Designing a minibinder against an archaeal NusA

The starting design is a 70-residue helical minibinder that rests its second and third helices against the target, a probable transcription termination protein NusA from the TACK group.

Target sequence: MKKSNASQEGLKVRLTGEDMKHISLFEGFTGAAAIDCIVDGENEAIFIVSPGEGGKIRYSAIRRLEQMIKKPVVVIEYSEDPLQFIRNSLSPAKVLEVKMVEHPDGKRTASVTVSASDRGKAIGRGGRVAQRTRALAKRYHGIDNVHIM

Starting design: MSDEERKELIRKLIAELVELFRKGEISFDEFFEITNELLSLAENFSVKEKFEIRRIQLEVYKEYEARKAQ

Here is the predicted structure of the unmutated complex.
Amino acid sequence: MKKSNASQEGLKVRLTGEDMKHISLFEGFTGAAAIDCIVDGENEAIFIVSPGEGGKIRYSAIRRLEQMIKKPVVVIEYSEDPLQFIRNSLSPAKVLEVKMVEHPDGKRTASVTVSASDRGKAIGRGGRVAQRTRALAKRYHGIDNVHIM
Amino acid sequence: MSDEERKELIRKLIAELVELFRKGEISFDEFFEITNELLSLAENFSVKEKFEIRRIQLEVYKEYEARKAQ
Repeated sequence: MKKSNASQEGLKVRLTGEDMKHISLFEGFTGAAAIDCIVDGENEAIFIVSPGEGGKIRYSAIRRLEQMIKKPVVVIEYSEDPLQFIRNSLSPAKVLEVKMVEHPDGKRTASVTVSASDRGKAIGRGGRVAQRTRALAKRYHGIDNVHIM
Repeated sequence: MSDEERKELIRKLIAELVELFRKGEISFDEFFEITNELLSLAENFSVKEKFEIRRIQLEVYKEYEARKAQ
């Protein structure tokens, strides 16, 4: 009998000691409260910050943290509003509209319209920004698909 | 037991674990492992509610690290 991975959506249910170290470093360099981190072994370190904390983070603090952990750092402000969270996840791409579509099977798709000049930013090199956005939307808000147009 | 009663019990247990750690009756590793187990049992907690617990874990971690530096 197969069991899927535990329903581990949202915040990591179990932080590791390394996760606590990363969050502590982030908060020490930036002064901003983080609620989660996702450190991909080969890619960027993602820090999800508490609502209202994004504006206090200086770029120089991010650069210093990147030098310390030897990875690019991405900061995304959490929002209880799923559509605002998607908008935050796509920054700095200019989002013109985000709306939710609920399908008959109960699945939800967020439809995102970005400015034509910013479609490249919203997709990212190799599709990385779009993939990250889809993963985060699923993780924190249970959104099944994010369609960027 | 209602979902709200279960949430309150978990919060009370975490507060007691913080007190035990501060009294030196459990180690940081024991505190961290037990609170992680309690958080895993809190499947119906909202993101905000889990964040509150995570902030408590981080506060205790910082206290632990400060003690080691002395």

On the binder's second helix, Phe32 lies against target Leu15, Thr16 and Met20, while Glu33 and Glu37 pair with target Arg14. On the third, Phe51 meets target Ile35, Leu58 covers target Met20 and Ile23, and Arg55 and Lys62 form salt bridges to target Glu27. All structures and outcomes here come from prediction, not from laboratory measurement. Each design adds mutations to the working design, the best so far, and is compared with it.

N44G leaves computed binding about the same. Binder position 44 sits in a loop and has no lasting contact with the target as either asparagine or glycine. The starting sequence remains the working design.

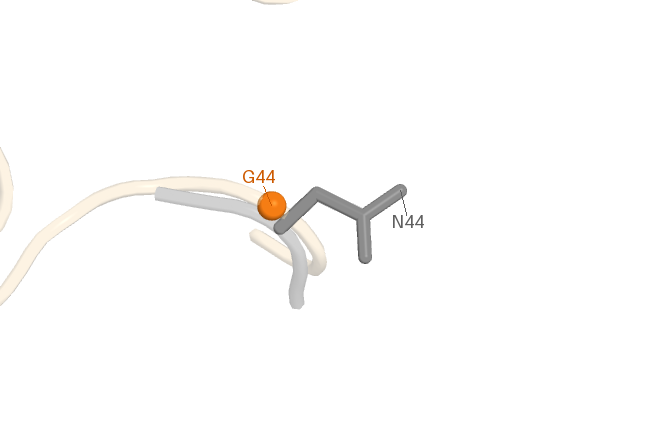
N44G, with no target residue near enough to draw; close-ups show the old side chain in gray, the new in orange and target residues in blue. Dashes in these pictures mark polar contacts in a single prediction; only those that persist from model to model count as bonds in the text.

K50E + L58I is expected to have little effect on affinity and is not kept. Binder position 50 only grazes the target with either charge, and Ile58 covers target Met20 and Ile23 as leucine does. Binder Glu59 also comes near the like charge of target Glu27.

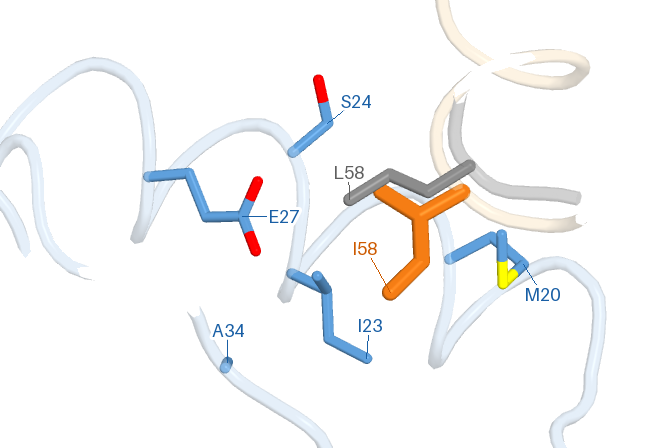
L58I with target Met20, Ile23, Ser24, Glu27 and Ala34.

With F51K + K62H, computed binding goes down sharply, and the binder cannot be placed reliably. A charged lysine replaces the ring that lies against target Ile35 and Ser50, and a shorter, mostly neutral histidine replaces a partner of target Glu27. Either loss could be responsible.

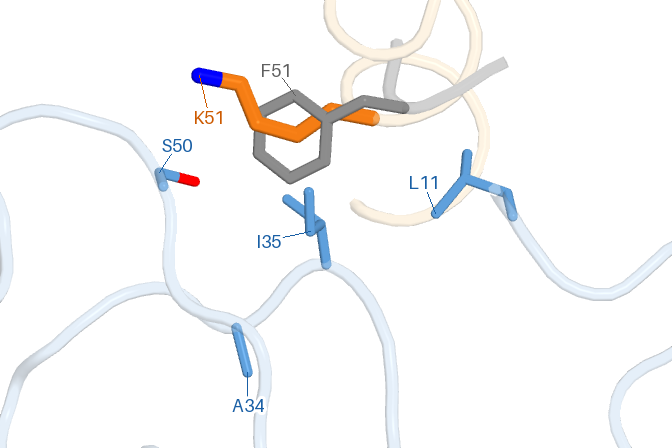
F51K with target Leu11, Ala34, Ile35 and Ser50.

N36D + L58Q is expected to reduce affinity, and its pose is uncertain. Binder Asn36 hydrogen-bonds to the backbone of target Leu15, and aspartate lacks its donor group. Glutamine at 58 would bring a polar amide to the hydrophobic Met20 and Ile23 of the target.

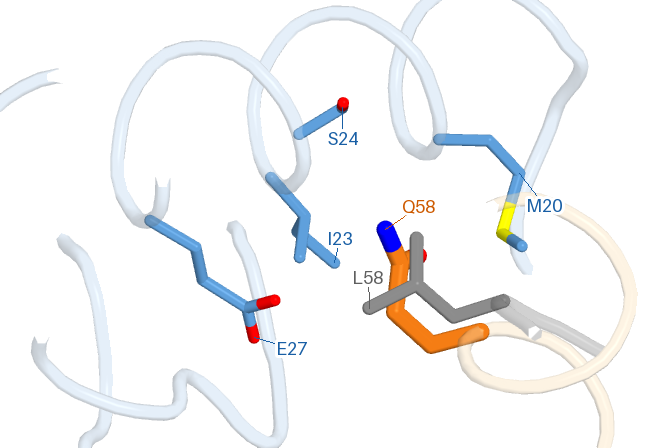
L58Q with target Met20, Ile23, Ser24 and Glu27.

Computed binding goes down with R55L + K62R, again without a dependable pose. Leucine can reproduce neither the salt bridge from binder Arg55 to target Glu27 nor its hydrogen bond to the backbone of target Ala34. Position 62 stays positive, so losing Arg55 is the likelier cause, though it is not tested alone.

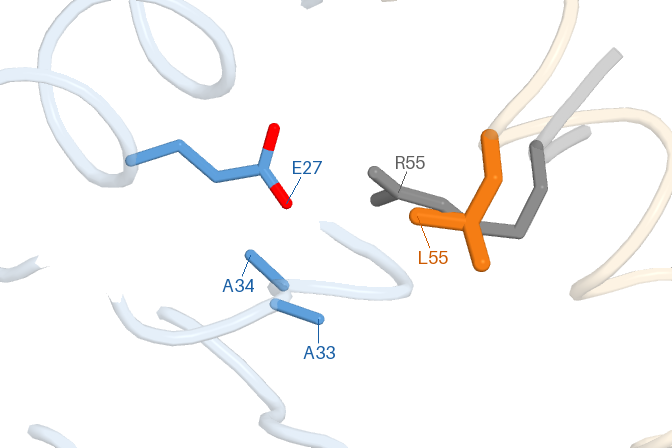
R55L with target Glu27, Ala33 and Ala34.

F32Y makes no real difference to computed binding and is set aside. The tyrosine stays on target Met20, touches target Arg14 and hydrogen-bonds to the backbone of target Leu15. Binder Asn36 loses its own bond to that backbone, so the change looks like an even trade.

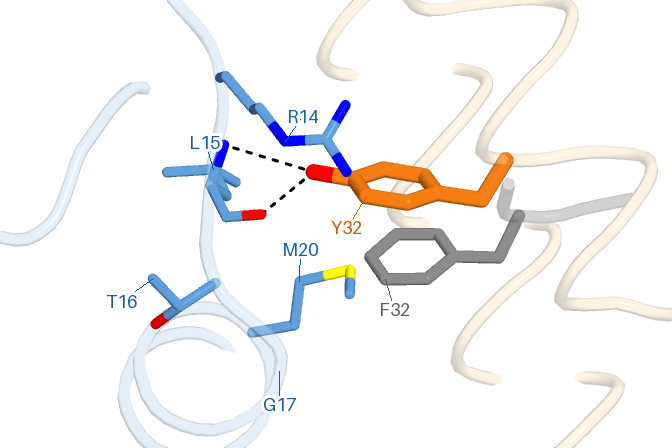
F32Y with target Arg14, Leu15, Thr16, Gly17 and Met20.

K50N + R54N is expected to enhance affinity and becomes the working design. Where binder Lys50 hardly reaches the target, Asn50 lies against target Arg14 and hydrogen-bonds to it. Binder Arg54 bridges to target Asp36 and bonds to the backbone of Lys12 and Ile35; Asn54 gives up the bridge and bonds to the backbone of Val13 and Ile35.

The binder shifts as well: its Phe28 reaches target Met20, Leu39 meets target Arg14, and Lys48 pairs with target Glu80, while Glu33 loses its bridge to target Arg14. Short amides may let the helix settle more snugly, but the mutations cannot be credited separately.

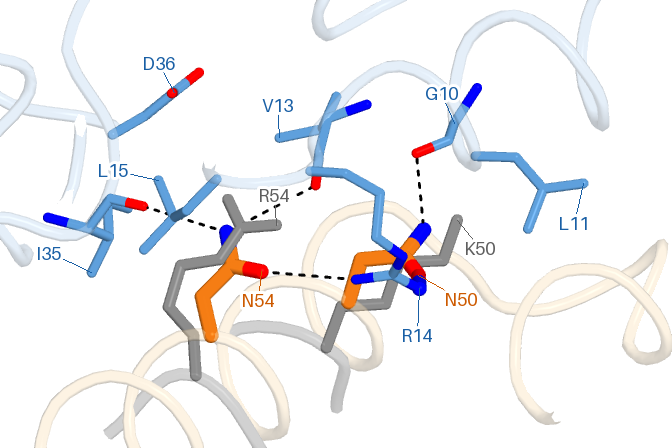
K50N + R54N with target Gly10, Leu11, Val13, Arg14, Leu15, Ile35 and Asp36.

V47A + L58W sends computed binding far down and yields no trustworthy pose. Alanine trims the binder valine that touches target Tyr78 and Tyr140, and tryptophan may be too bulky for leucine's place against target Met20 and Ile23.

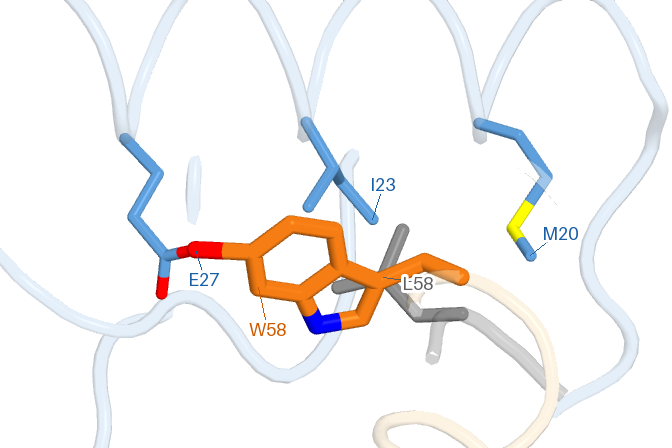
L58W with target Met20, Ile23 and Glu27.

N50Y + K62L is expected to reduce affinity. Binder Tyr50 spreads over target Lys12, Val13 and Arg14 but lacks asparagine's hydrogen bond to Arg14. Binder Leu62 still touches target Ser24 but cannot pair with Glu27. The added packing apparently does not repay the lost polar contacts.

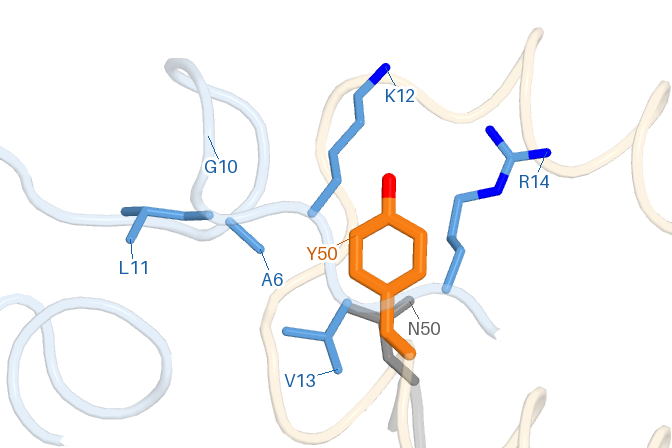
N50Y with target Lys12, Val13, Arg14 and nearby residues.

With L58V, computed binding goes up, and valine joins the working design. It touches target Met20 and Ile23 just as leucine does, so its own contacts do not explain the gain. The smaller side chain may help its neighbors settle: binder Phe32 reaches target Gly17, Ser40 bonds to target Arg14, and Arg55 meets target Ala33.

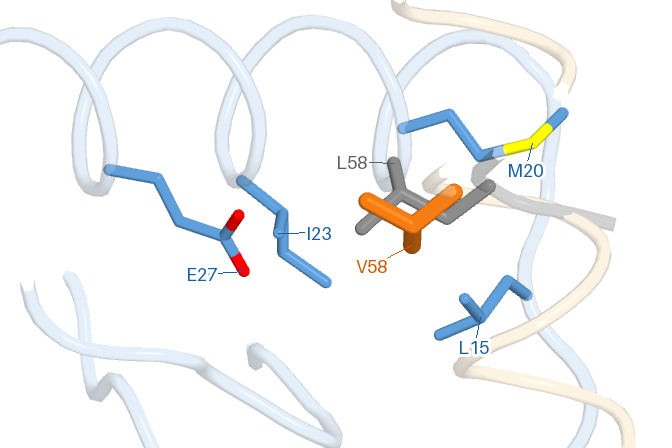
L58V with target Leu15, Met20, Ile23 and Glu27.

V47P + N54Y is expected to reduce affinity greatly. Binder Pro47 only brushes target Leu11 and Tyr140, which valine contacts firmly, and proline may disturb the helix. Binder Tyr54 bonds to the backbone of target Lys12 in place of Val13 and Ile35, and binder Phe51 loses touch with target Val13.

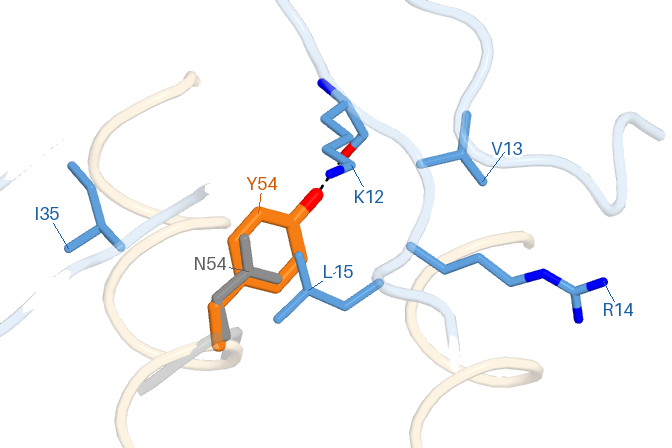
N54Y with target Lys12, Val13, Arg14, Leu15 and Ile35.

Computed binding goes up with Q57N + V58I, which becomes the working design. The shorter Asn57 draws back from target Met20, while binder position 58 moves from target Met20 and Ile23 to Leu15 and Ile23. Binder Asn50 regains its hold on target Arg14, and binder Ser40 lets go of it. Isoleucine may fit this hydrophobic patch better in the shifted pose, although Q57N could also contribute.

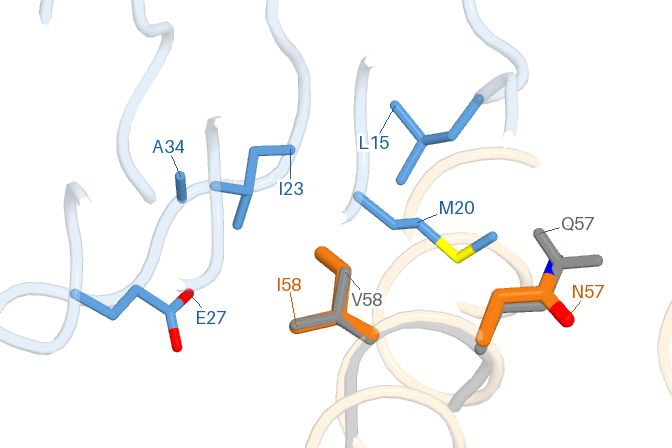
Q57N + V58I with target Leu15, Met20, Ile23, Glu27 and Ala34.

F32L + N36E is expected to reduce affinity. Binder Phe32 spans target Thr16 and Met20, whereas leucine reaches only Met20, and position 36 has no stable contact before or after. Binder Phe28 also leaves target Met20, and Glu65 loses a hydrogen bond to target Ser24.

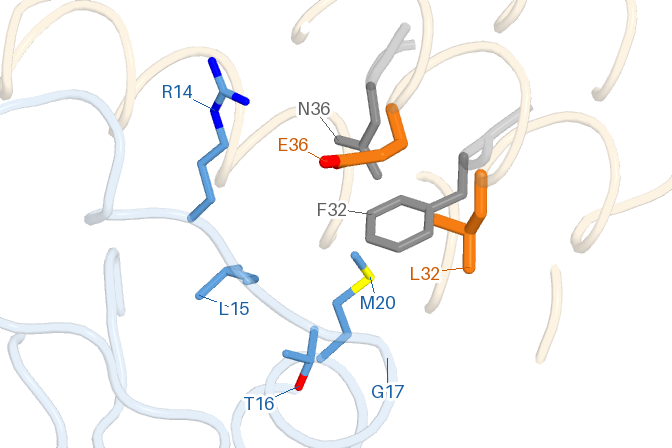
F32L + N36E with target Arg14, Leu15, Thr16, Gly17 and Met20.

For F32L + L39V, computed binding goes down steeply. Binder Leu32 again misses target Thr16, and Val39 scarcely reaches target Arg14, against which Leu39 rests. Binder Asn50 loses Arg14 too, and a new bond to it from binder Ser40 evidently does not compensate.

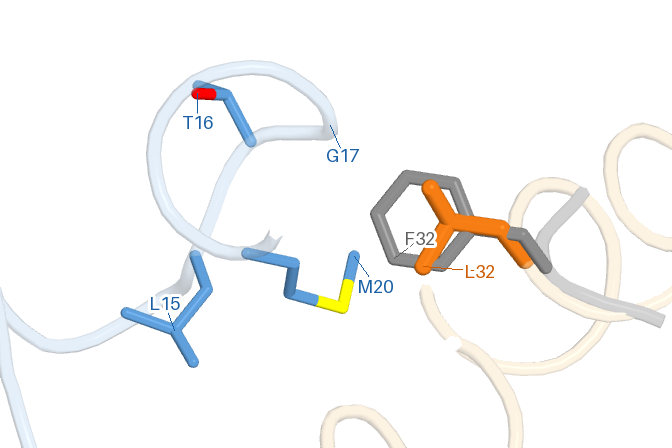
F32L with target Leu15, Thr16, Gly17 and Met20.

L39Y + N54F is expected to reduce affinity by a wide margin. Binder Tyr39 meets target Val13 instead of Arg14. Binder Phe54 lies against target Leu15, Ile23, Ile35 and Asp36, but its ring cannot make asparagine's hydrogen bonds to the backbone. The pose shifts and binder Asn50 leaves target Arg14, suggesting that broader packing is a poor substitute for these polar anchors.

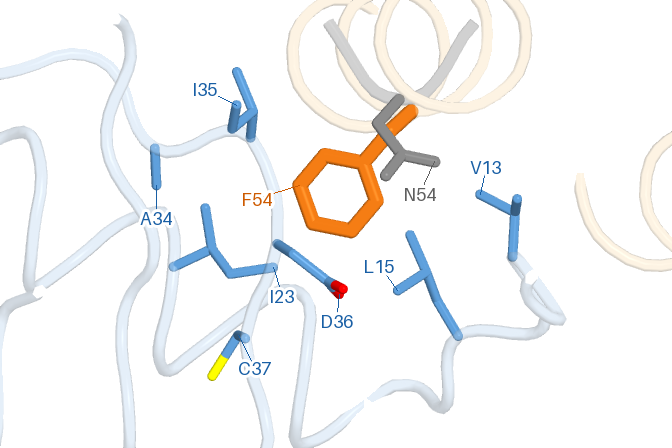
N54F with target Val13, Leu15, Ile23, Ile35, Asp36 and nearby residues.

Computed binding goes down with F32L + S40E. Binder Glu40 forms a salt bridge to target Arg14, where serine has no lasting contact. However, binder Asn50 loses that arginine, Asn54 loses its bond to target Val13, and Leu32 lacks the contact with target Thr16.

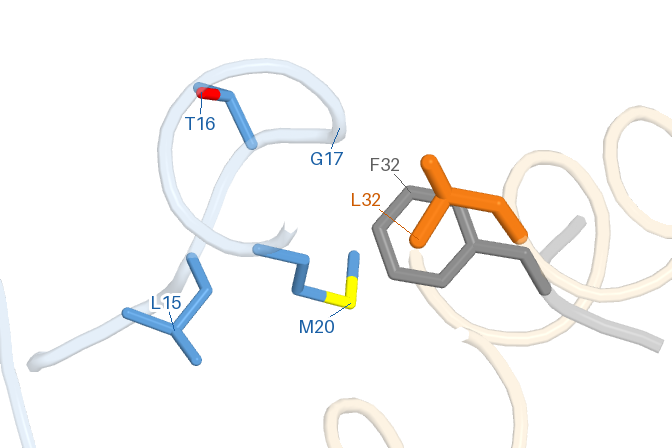
F32L beside target Leu15, Thr16, Gly17 and Met20.

F32L + N44G is expected to reduce affinity severely. Binder Leu32 touches only target Met20, loop position 44 stays clear of the target, and binder Leu39 and Asn50 come away from target Arg14. Since N44G alone is neutral in the starting design, suspicion falls on F32L, though glycine may behave differently in this background.

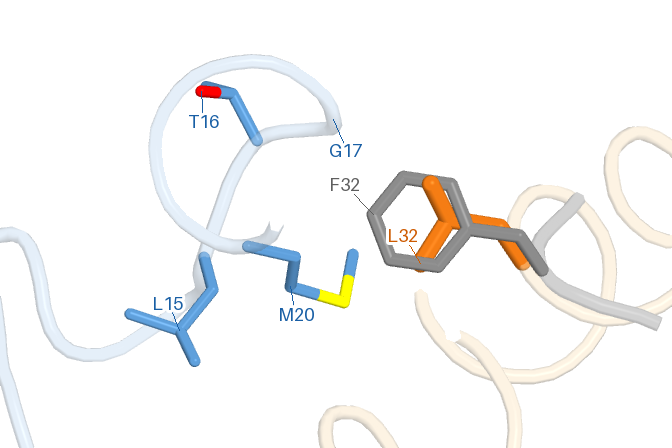
F32L with target Leu15, Thr16, Gly17 and Met20.

The best design overall carries K50N + R54N + Q57N + L58I. Its computed binding is far above that of the start, and its interface is predicted with confidence.

Final design: MSDEERKELIRKLIAELVELFRKGEISFDEFFEITNELLSLAENFSVKENFEINRINIEVYKEYEARKAQ

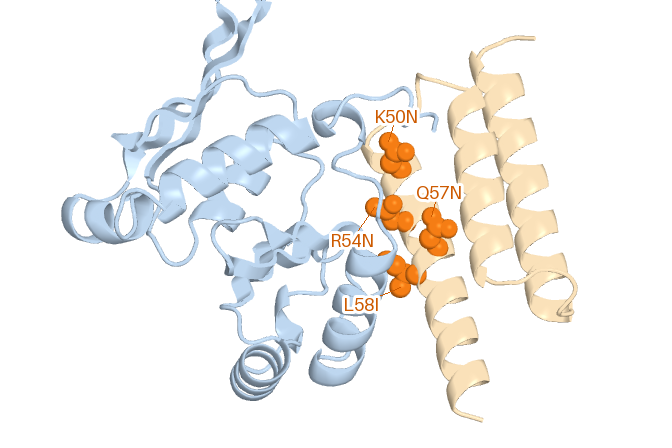
The final complex, with the target in pale blue, the binder in pale orange and the side chains that differ from the start as orange spheres.

For this target, the predictions favor short polar side chains beside the stretch from Val13 to Leu15. Binder Asn54 hydrogen-bonds to the backbone of target Val13 and Ile35, while Asn50 and Leu39 hold target Arg14. At binder position 58, facing target Leu15 and Ile23, they favor a modest branched hydrophobe: valine improves on leucine, and isoleucine does better still in company with Asn57.

The favored interface also keeps an aromatic ring at binder position 32 over target Thr16 and Met20, with Phe28 and Tyr61 likewise on Met20. Binder Phe51 lies against target Val13, Ile35, Tyr78 and Tyr140, and Val47 against Tyr140. Positive charges remain at binder positions 55 and 62 for target Glu27, and at 48 for target Glu80.

The predictions disfavor aromatic rings at binder positions 50 and 54, tryptophan or glutamine at 58, leucine at 32, lysine at 51, replacing Leu39 or Val47, and removing the charges that face target Glu27. These warnings all come from paired mutations, so each is an inference about its position.